# Walking a Nanobody Across the Nif11 Domain: Mutations at a Helical Interface

The target was a Nif11 domain-containing protein from Synechococcales, and the sequence shown may be one domain of it. The binder was a nanobody, a single antibody domain that contacts its target mainly through three loops, CDR1, CDR2 and CDR3.

Target sequence: MASDQFYLFAALASFSTEIQEKLRRVQTPEAILEIAAQHGYEITLEQLSYYADRLNGEHWIWVNKGEAWRKRFFAKERQLDLQSA

Starting binder sequence: QVQLQESGGGLVQAGGSLKLSCTASGLTSSIIMMGWFRQIARKKREFVASIATSDGRTNYLDSVKGRFIISRDDAKNTLYLQMNSLKPEDTAVYYCAAISVSRPYDLRDMESYWGQGTQVTVSS

Folding the sequences together gives this model.
């Protein structure tokens, strides 16, 4: 059930331009969990981090930015640096 | 490998109802989600509703919640959109779409398929 919810959220994100616009604006991985929850999907940071290199849509902000950038996005320190929200 | 064909569009008065259908053929067992989109003239295609094939969970554009009902007949590989309380702003070409995954749980194999669209016109 939990892995199914992640796959289904990823599919919904590929459909919904509204969700894609929200995803392009996230500054933390937790914001993605909130978007998923708003649409009825309970996903975890572990799932998101685990599957992140398998997601290929440009609405995932780490796509085409390389492994180092992706790892920093999921690191706890990035969340503490966000001041403009 | 998946073909989608919409039907059921037409002209209807505001406040009326219309039911769209979309029949899927080909490798339909790989489909994990189906949905409806619409394109209003001169605007980008807009998500309307989706349904997951595994558990039937639905999602709707906020402006159609409570008015539109997405459903699926698994035996016929047919997706439906029941549109009630139609408004002139619902006028659009409605597209059926499907997301397939050829192998379970490899999201890089996710593919989208689209129908040709069916016109819905709501007169005031």
């Amino acid at each position: 059930m939990a892995s199914d919810q992640f796959y289904l959220f990823a599919a919904l994100a590929s459909f919904s331009t509204e969700i894609q616009e929200k995803l392009r604006r996230v500054q933390t991985p937790e914001a993605i969990l909130e978007i998923a929850a708003q649409h009825g999907y309970e996903i975890t940071l572990e799932q998101l981090s685990y599957y992140a290199d398998r997601l290929n849509g440009e609405h995932w902000i780490w796509v085409n930015k390389g492994e180092a950038w992706r790892k920093r996005f999921f690191a706890k320190e990035r969340q503490l640096d966000l001041q403009s929200a | 490998q998946v073909q989608l064909q919409e039907s059921g569009g037409g002209l209807v008065q505001a406040g009326g109802s219309l039911k769209l259908s979309c029949t899927a053929s080909g490798l339909t067992s790989s489909i994990i989600m189906m949905g409806w989109f619409r394109q209003i003239a001169r605007k980008k295609r807009e998500f309307v509703a989706s349904i997951a094939t595994s558990d039937g969970r639905t999602n709707y554009l906020d402006s159609v919640k409570g008015r539109f009902i997405i459903s699926r007949d698994d035996a016929k590989n047919t997706l439906y959109l029941q549109m009630n309380s139609l408004k002139p702003e619902d006028t659009a070409v409605y597209y059926c779409a499907a997301i397939s995954v050829s192998r379970p749980y490899d999201l890089r194999d996710m593919e989208s398929y689209w129908g040709q669209g069916t016109q819905v016109t709501v007169s005031s």

Residues were numbered sequentially along each chain as shown, not by an antibody scheme. Everything below is computed, not measured: the structures are models, and a structure prediction model's own scoring of the interface, rather than any assay, decided how each variant was labeled.

The site lay mostly on target helices, with Tyr7, Leu8, Ala10, Ala11, Leu12, Ser14 and Phe15 forming a largely hydrophobic strip. Glu18 sat beyond one end of it, and His39, Gly40 and Tyr41 formed a more polar patch nearby. In the starting model, target Phe15 was the hub: binder Met33 (CDR1), Phe37 and Phe47 (framework), Ser50 (CDR2), and Ala97 and Ile99 (CDR3) all touched it. Binder Arg57 (CDR2) reached Gly40 and Tyr41, while Tyr105, Leu107, Arg108 and Met110 (CDR3) covered other parts of the surface.

Each step tested one mutation or a small group on the template, meaning the best design so far. A variant became the new template only if it was predicted to be better.

## 1. Tyr105Lys

Tyr105 sat in CDR3, beside target Tyr7. With Tyr105Lys installed, the binder proved equivalent to the template by prediction, so the template kept Tyr105. The tyrosine had lain against Tyr7 while its backbone hydrogen-bonded to the same residue. Lysine lost the side-chain contact but kept the backbone bond. Since any residue can offer its backbone, that surviving bond may be why the swap cost so little.

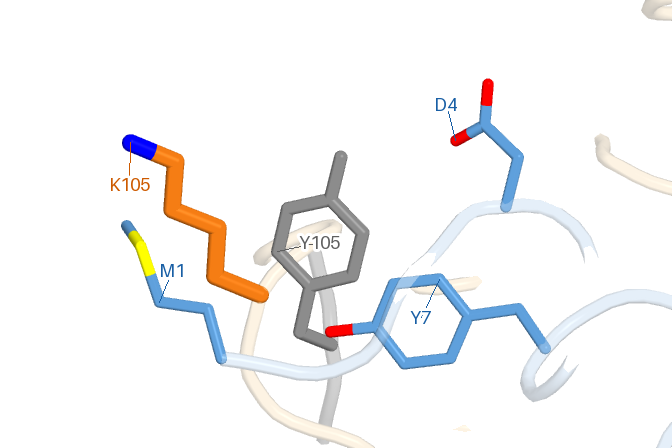
Close-up of Tyr105Lys near target Met1, Asp4 and Tyr7, with the old side chain in gray, the new one in orange and the target's residues in blue. Throughout, dashed lines are the polar contacts of just the one model drawn; the description keeps to bonds found in a majority of the models.

## 2. Ile32Ala, Gly35Asp and Arg108Tyr

This step changed two CDR1 residues and one in CDR3. The triple variant behaved, in the model, as a binder equivalent to the running best, and none of its mutations was carried forward. Ile32 had only grazed Tyr7, Leu8 and Ala11, and Ala32 kept just a light touch on Leu8. Asp35 moved into fuller contact with Phe15. Tyr108 gave up a backbone-to-backbone hydrogen bond with target Arg54 and rested on Asn56 instead. The whole pose shifted: binder Asn59 and Asp62 gained hydrogen bonds to His39 and Glu18, while Ala97, Ile99 and Tyr105 each lost a contact. Gains and losses may simply have offset each other.

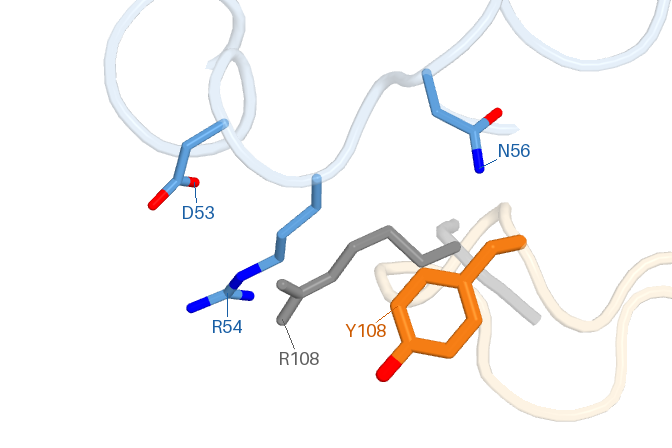
Close-up of Arg108Tyr with target Asp53, Arg54 and Asn56.

## 3. Ala98Asp, Tyr105Phe and Asp106Tyr

All three mutations fell in CDR3. The binder bearing them was predicted to stick to the target worse than the running best, and the template stayed as it was. Beforehand, Ala98 made slight contact with Phe15, Tyr105 engaged Tyr7 by side chain and backbone, and Asp106 had no steady partner. The model did not settle on a trustworthy placement for the variant, so its new contacts could not be read. Nothing here shows which of the three did the harm.

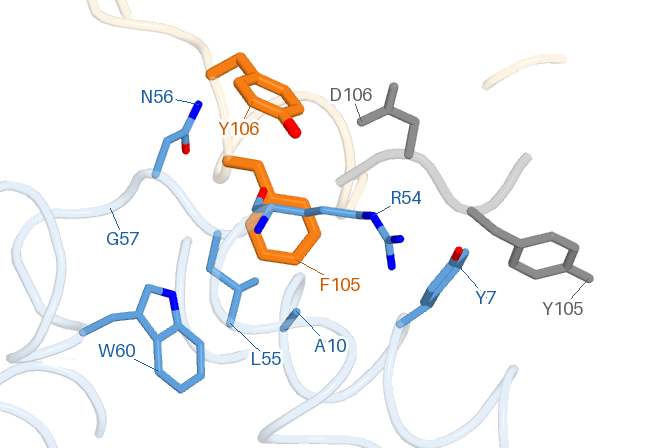
Close-up of Tyr105Phe and Asp106Tyr, with the variant laid onto the earlier design's pose, near target Tyr7, Arg54, Leu55 and Trp60.

## 4. Gly35Glu

Gly35 lay at the end of CDR1, just within reach of Phe15. The Gly35Glu variant was set against the running best, and its predicted binding was indistinguishable, so glycine remained. Glu35 settled against Phe15 more fully than glycine had. Elsewhere, the backbones of Asp62 and Pro104 gained hydrogen bonds to Glu18 and Tyr7, but Met33 lost Ala11 and Phe15, and Ala97 lost Phe15. A charged side chain is a poor match for an aromatic ring, which may be why the added contact brought no net gain.

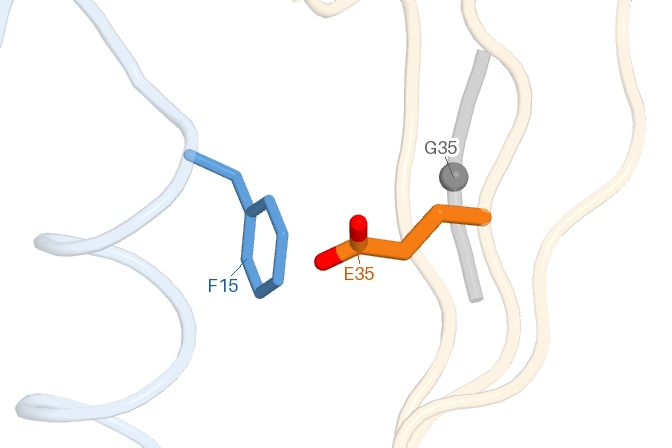
Close-up of Gly35Glu beside target Phe15.

## 5. Arg57Pro, Tyr105Phe and Leu107Asp

Here one CDR2 residue and two CDR3 residues changed together. Upon these mutations, the complex was predicted to form as readily as before, and the template was kept. Arg57 had used its side chain to hydrogen-bond to the backbone of Gly40 while lying against Tyr41; Pro57 lost that bond but touched both residues. Phe105 kept the backbone bond to Tyr7. Leu107 had been buried among Phe6, Tyr7, Tyr51 and Leu55, whereas Asp107 only brushed Tyr7 and Arg54. Losing so greasy a contact would be expected to hurt, so something else, perhaps the new contact between Ile32 and Tyr7, may have compensated.

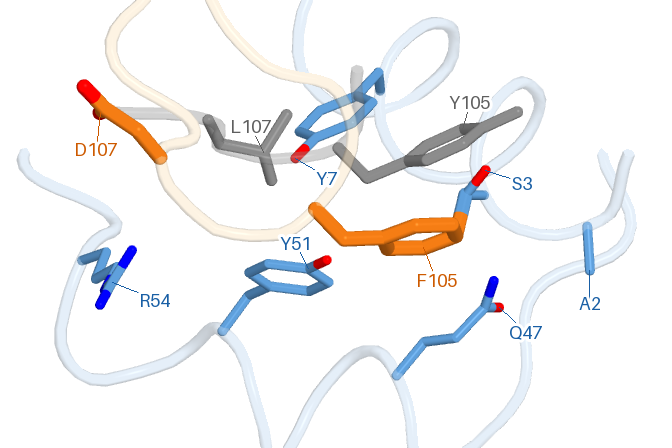
Close-up of Leu107Asp and Tyr105Phe, with the old binder laid onto the new pose, near target Tyr7, Gln47, Tyr51 and Arg54.

## 6. Pro104Trp

Pro104, in CDR3, had no steady contact with the target. With Pro104Trp installed, the binder proved equivalent by prediction, and proline stayed in the template. Even tryptophan, the largest side chain available, managed only a glancing touch on Tyr7. Size probably counts for little where the target is scarcely within reach.

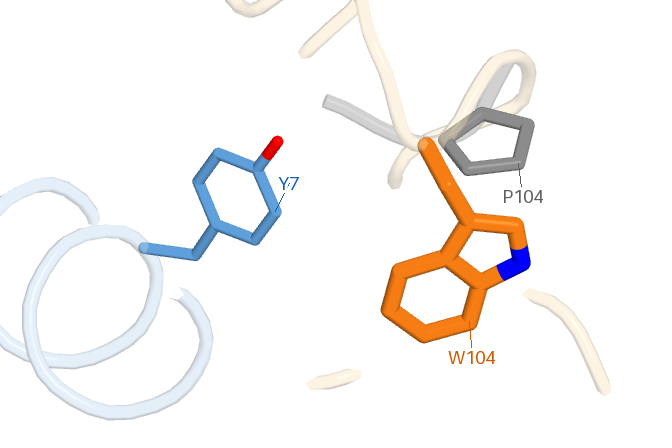
Close-up of Pro104Trp near target Tyr7.

## 7. Ile99Leu

Ile99 sat in CDR3 against Ala11 and Phe15, in the middle of the hydrophobic strip. Variant Ile99Leu behaved as an improved binder in the predictions, and Leu99 entered the template. Leucine touched the same two residues. Around it, Met110 moved from Ala10 to Ser14, Met33 let go of Leu8, and Leu107 let go of Phe6. Isoleucine and leucine have the same atoms and similar greasiness but branch differently, so a better fit of shape is a plausible reason. The contact list alone, which shows no net gain, does not explain the improvement.

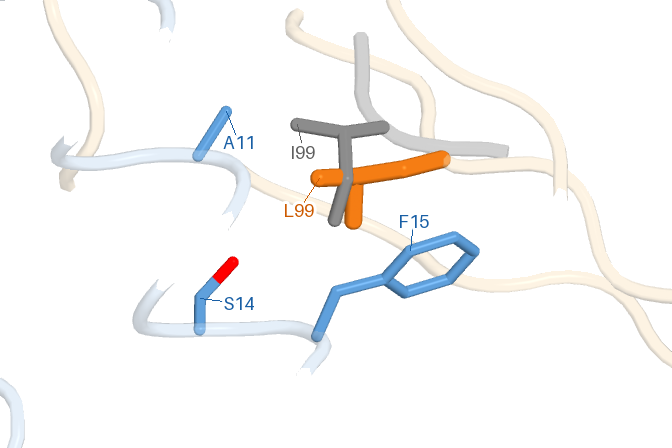
Close-up of Ile99Leu with target Ala11, Ser14 and Phe15.

## 8. Ser50Trp, Arg57Met and Asp106Leu

Two CDR2 residues and one CDR3 residue changed in this step. The binder bearing all three was predicted to stick to the target worse than the running best, so none was kept. In the template, Ser50 lightly touched Leu12 and Phe15, Arg57 held Gly40 and Tyr41, and Asp106 grazed Tyr7. The variant had no reliable modeled placement, which left the new contacts unknown. Tryptophan is far larger than serine and may have crowded the helix, but the other two mutations could equally have contributed.

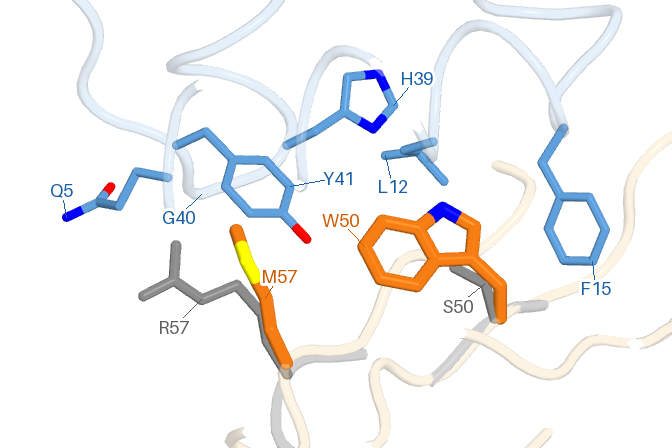
Close-up of Arg57Met and Ser50Trp, with the variant laid onto the earlier design's pose, near target Leu12, Phe15, Gly40 and Tyr41.

## 9. Ile32Tyr, Met33Trp and Arg108Ser

This step placed two aromatic residues side by side in CDR1 and shortened a CDR3 side chain. The triple variant was set against the running best, and its predicted binding was far inferior. The template was unchanged. Ile32 had rested on Ala11, Met33 on Ala11, Leu12 and Phe15, and Arg108 on Arg54 and Asn56. Again the model gave no dependable pose for the variant. Two bulky rings may have been too much for a closely packed region, though the effect of Arg108Ser cannot be separated from theirs.

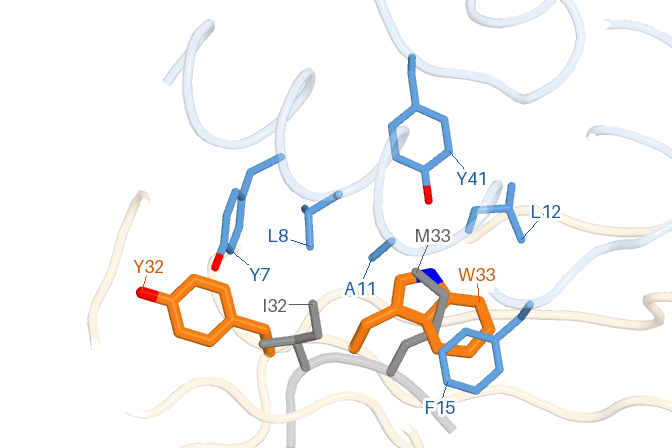
Close-up of Met33Trp and Ile32Tyr near target Tyr7, Ala11, Leu12 and Phe15.

## 10. Met33Ile, Arg57Ile and Met110Lys

One residue from each CDR loop changed. Upon these mutations, the complex was predicted to form more readily, and all three joined Leu99 in the template. Ile33 kept methionine's contacts with Ala11, Leu12 and Phe15. Ile57 exchanged arginine's hydrogen bond for contact with both Gly40 and Tyr41, and Lys110 stayed on Ser14, as Met110 had. Nearby, Ser50 gained Phe15, the side chain of Asn59 hydrogen-bonded to the backbone of His39, and the backbone of Asp62 bonded to Glu18. A few contacts with Leu8 and Leu12 were lost. The new polar contacts may have helped, but the gain belongs to the trio, not to any one member.

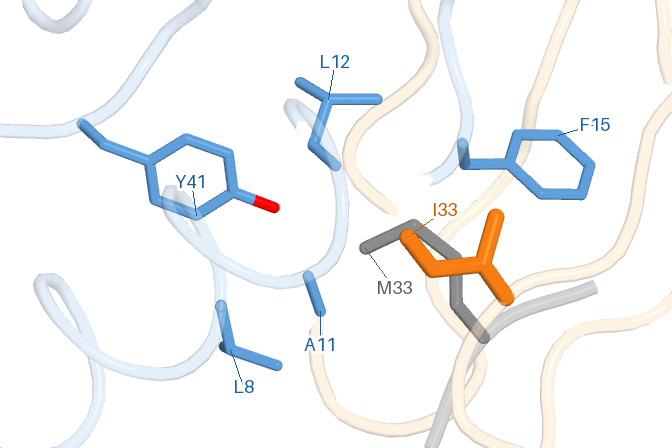
Close-up of Met33Ile with target Leu8, Ala11, Leu12 and Phe15.

## 11. Tyr105Gly

This step returned to position 105 and removed the side chain altogether. With Tyr105Gly installed, the binder proved superior by prediction, and Gly105 entered the template. In the preceding model, Tyr105 hydrogen-bonded to Asp4 and lay against Tyr7. Glycine gave up both contacts, but its backbone bonded to Tyr7. Asp55, in CDR2, also gained a hydrogen bond to Tyr41, while Ile32 lost Ala11. A bulky side chain seems dispensable at this spot.

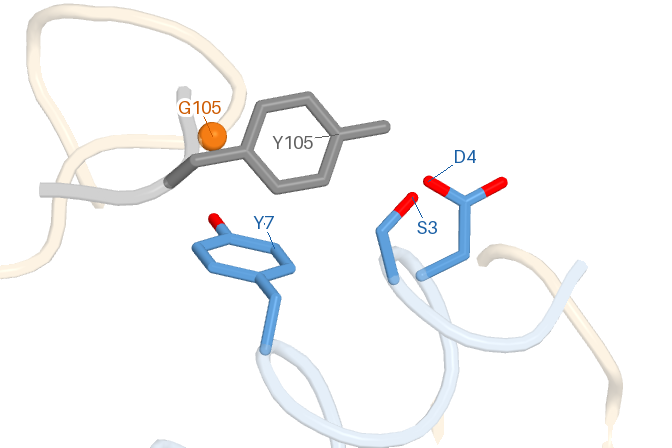
Close-up of Tyr105Gly near target Ser3, Asp4 and Tyr7.

## 12. Ser102Lys

Ser102 lay in CDR3 but had no steady contact with the target. Variant Ser102Lys behaved as a binder equivalent to the running best in the model, and serine was retained. Lysine found no steady partner either. A residue that does not meet the target has little chance to change binding directly, even when it gains a charge.

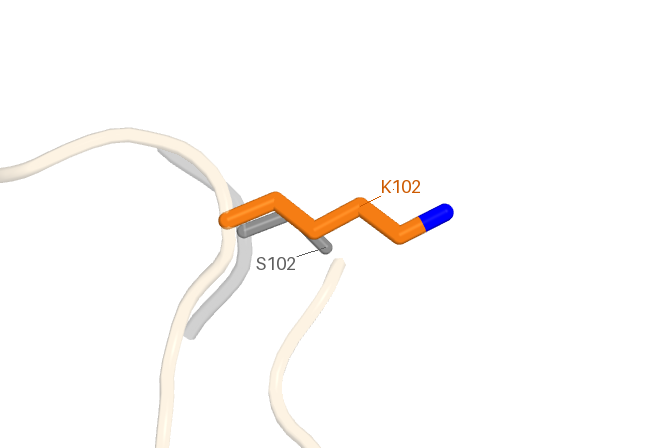
Close-up of Ser102Lys, where no target residue is close enough to be drawn.

## 13. Ala52Gln, Gly105Tyr and Lys110Pro

This group changed CDR2 at position 52 and restored tyrosine at 105, along with a new residue at 110. The binder bearing it was predicted to stick to the target far worse than the running best, and nothing was carried forward. Gln52 looked busy: its side chain hydrogen-bonded to the backbone of Leu8 and to Tyr41. Yet Asp55 lost its own bond to Tyr41, Ile57 left Gly40, Tyr105 replaced the backbone bond to Tyr7 with side-chain contact, and Pro110 scarcely met Ser14. Gln52 may have displaced better partners, but the three mutations were not tested apart.

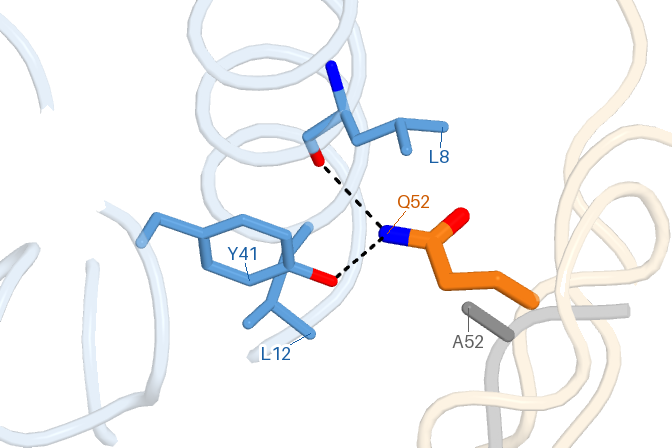
Close-up of Ala52Gln with target Leu8, Leu12 and Tyr41.

## 14. Ser50Thr, Ala97Arg and Leu99Met

All three positions touched Phe15. The triple variant was set against the running best, and its predicted binding was far inferior, so the template held. Thr50 added Leu12 to its contacts, Arg97 still met Phe15, and Met99 kept both Ala11 and Phe15. Losses came elsewhere: Asp55 no longer bonded to Tyr41, and Lys110 left Ser14. Bringing a large, charged arginine into a hydrophobic cluster is a likely liability, although the combination prevents a firm assignment.

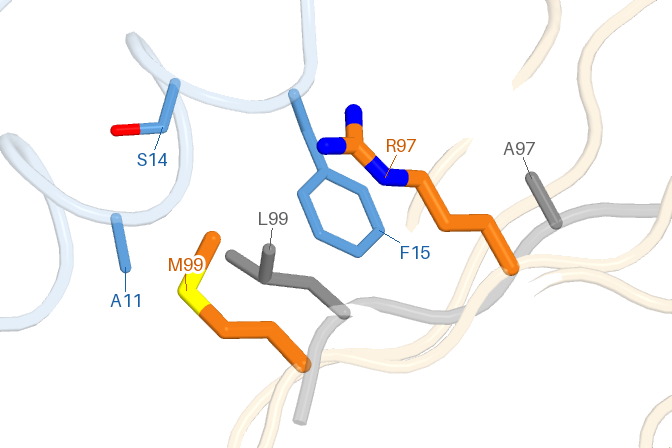
Close-up of Leu99Met and Ala97Arg with target Ala11, Ser14 and Phe15.

## 15. Ala98Tyr

Ala98, in CDR3, made only marginal contact with Phe15. Upon Ala98Tyr, the complex was predicted to form as readily as before, and alanine stayed. Despite its size, tyrosine met Phe15 no more fully than alanine had, and the only gain was a contact between framework Leu61 and Glu18. The extra bulk apparently found little to hold on the target.

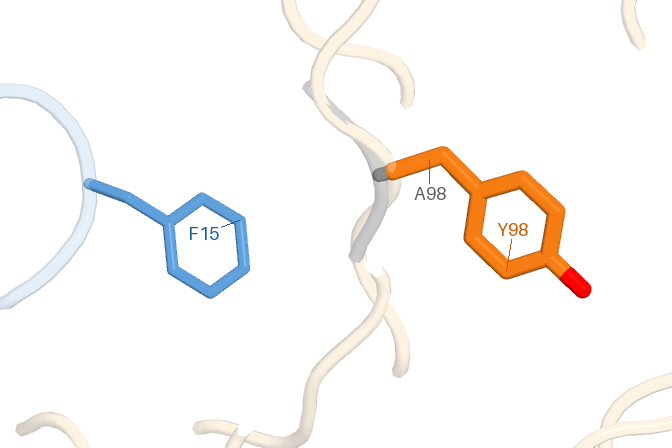
Close-up of Ala98Tyr near target Phe15.

## 16. Ile33Val

This step trimmed the CDR1 isoleucine by a single carbon. With Ile33Val installed, the binder proved inferior by prediction, and Ile33 was kept. Isoleucine had covered Ala11, Leu12 and Phe15; valine held only Phe15. Because this mutation was made alone, the loss can be assigned to it, and the smaller side chain probably left part of the hydrophobic surface uncovered.

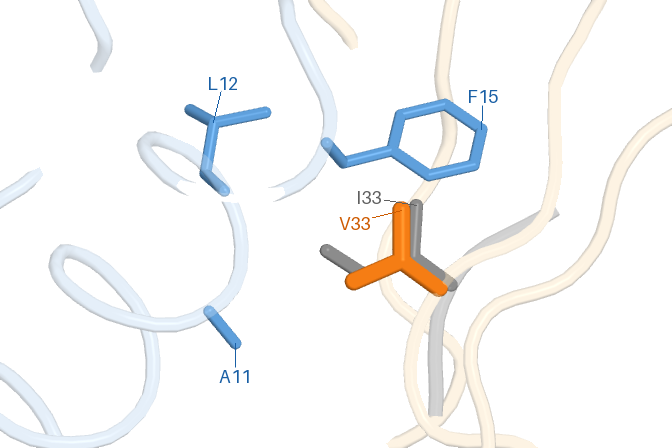
Close-up of Ile33Val with target Ala11, Leu12 and Phe15.

## 17. Ile32Val, Ala52Gln and Gly105Phe

Glutamine appeared at position 52 again, now with valine at 32 and phenylalanine at 105. In the predictions, this variant behaved as a severely compromised binder, and the template was unchanged. Val32 and Phe105 both lay against Tyr7, with Phe105 also reaching Ser3 and Tyr51. Gln52 again bonded to Tyr41 and the backbone of Leu8. Once more, Asp55 lost Tyr41, Ile57 lost Gly40, and the backbone bond from position 105 disappeared. More contacts did not mean a better predicted interface; the ones lost may have mattered more.

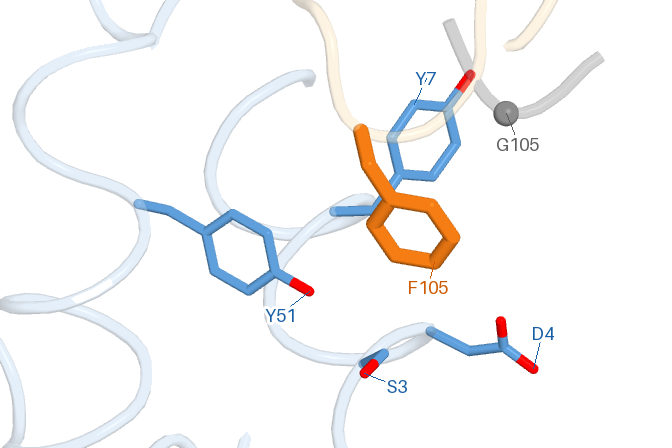
Close-up of Gly105Phe, with the old binder laid onto the new pose, near target Ser3, Asp4, Tyr7 and Tyr51.

## 18. Val101Thr

Val101, in CDR3, grazed Tyr7. The binder bearing Val101Thr was predicted to stick to the target as well as the running best, and valine was retained. Threonine, similar in size but more polar, touched Tyr7 just as lightly. Leu107 exchanged Ala10 and Ala11 for Phe6, Tyr51 and Leu55, while Gly105 lost its backbone bond to Tyr7. These shifts may have balanced out.

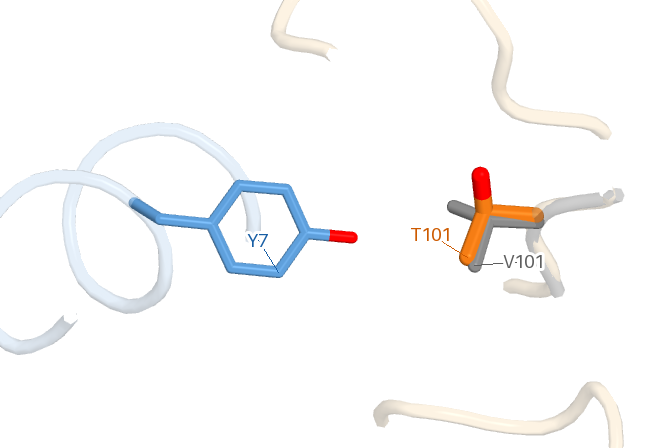
Close-up of Val101Thr near target Tyr7.

## The best design

The overall best was the template formed at step 11. It carried Met33Ile, Arg57Ile, Ile99Leu, Tyr105Gly and Met110Lys, and was predicted to bind far better than the starting design, with a confidently modeled interface.

Final binder sequence: QVQLQESGGGLVQAGGSLKLSCTASGLTSSIIIMGWFRQIARKKREFVASIATSDGITNYLDSVKGRFIISRDDAKNTLYLQMNSLKPEDTAVYYCAALSVSRPGDLRDKESYWGQGTQVTVSS

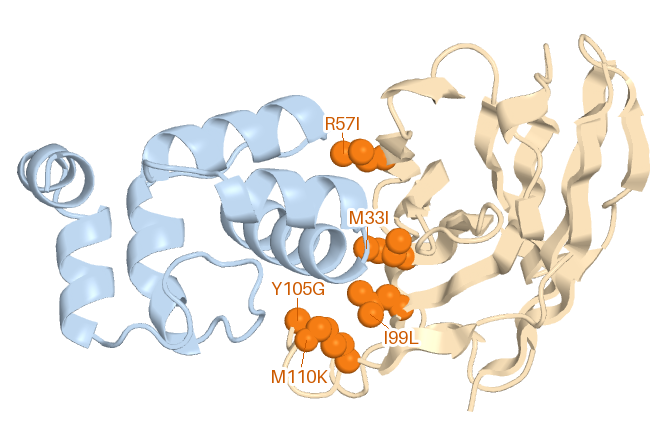
The whole final complex, with the target in pale blue, the binder in pale orange, and the side chains that differ from the start shown as orange spheres.

## What this target wants from a binder

The predictions favored a compact hydrophobic core around target Phe15, Ala11 and Leu12. Binder positions 33 and 99 carried much of it. Isoleucine at 33 was preferred over valine, and leucine at 99 over isoleucine, so shape mattered as well as greasiness. Phe37, Phe47, Ser50 and Ala97 completed the surroundings of Phe15. Larger residues at 50 and a charged one at 97 appeared only in groups that fared worse, which makes them suspects, not proven faults.

Around that core, the predictions favored modest polar contacts. In the final model, Asp55 bonded to Tyr41, Asn59 to His39, and Lys110 lay against Ser14. The Asp55 bond was missing from all three variants that fell far behind the template containing it, a pattern worth noting but not proof of cause. Position 57 suited isoleucine against Gly40 and Tyr41, though only as part of a successful trio. Asp62 offered a backbone bond to Glu18 but also placed like charges close together; no mutation tested that trade.

At 105, glycine was favored over tyrosine. Its backbone met Tyr7, though losing that bond at step 18 carried no clear predicted cost. Bringing an aromatic residue back coincided with large predicted losses, but Ala52Gln was present both times, so both changes are best avoided together. Single changes at 35, 98, 101, 102 and 104 made little predicted difference, suggesting that effort is better spent on the core. The broader lesson is to value fit over the number of contacts: several variants gained contacts and were still predicted to bind worse.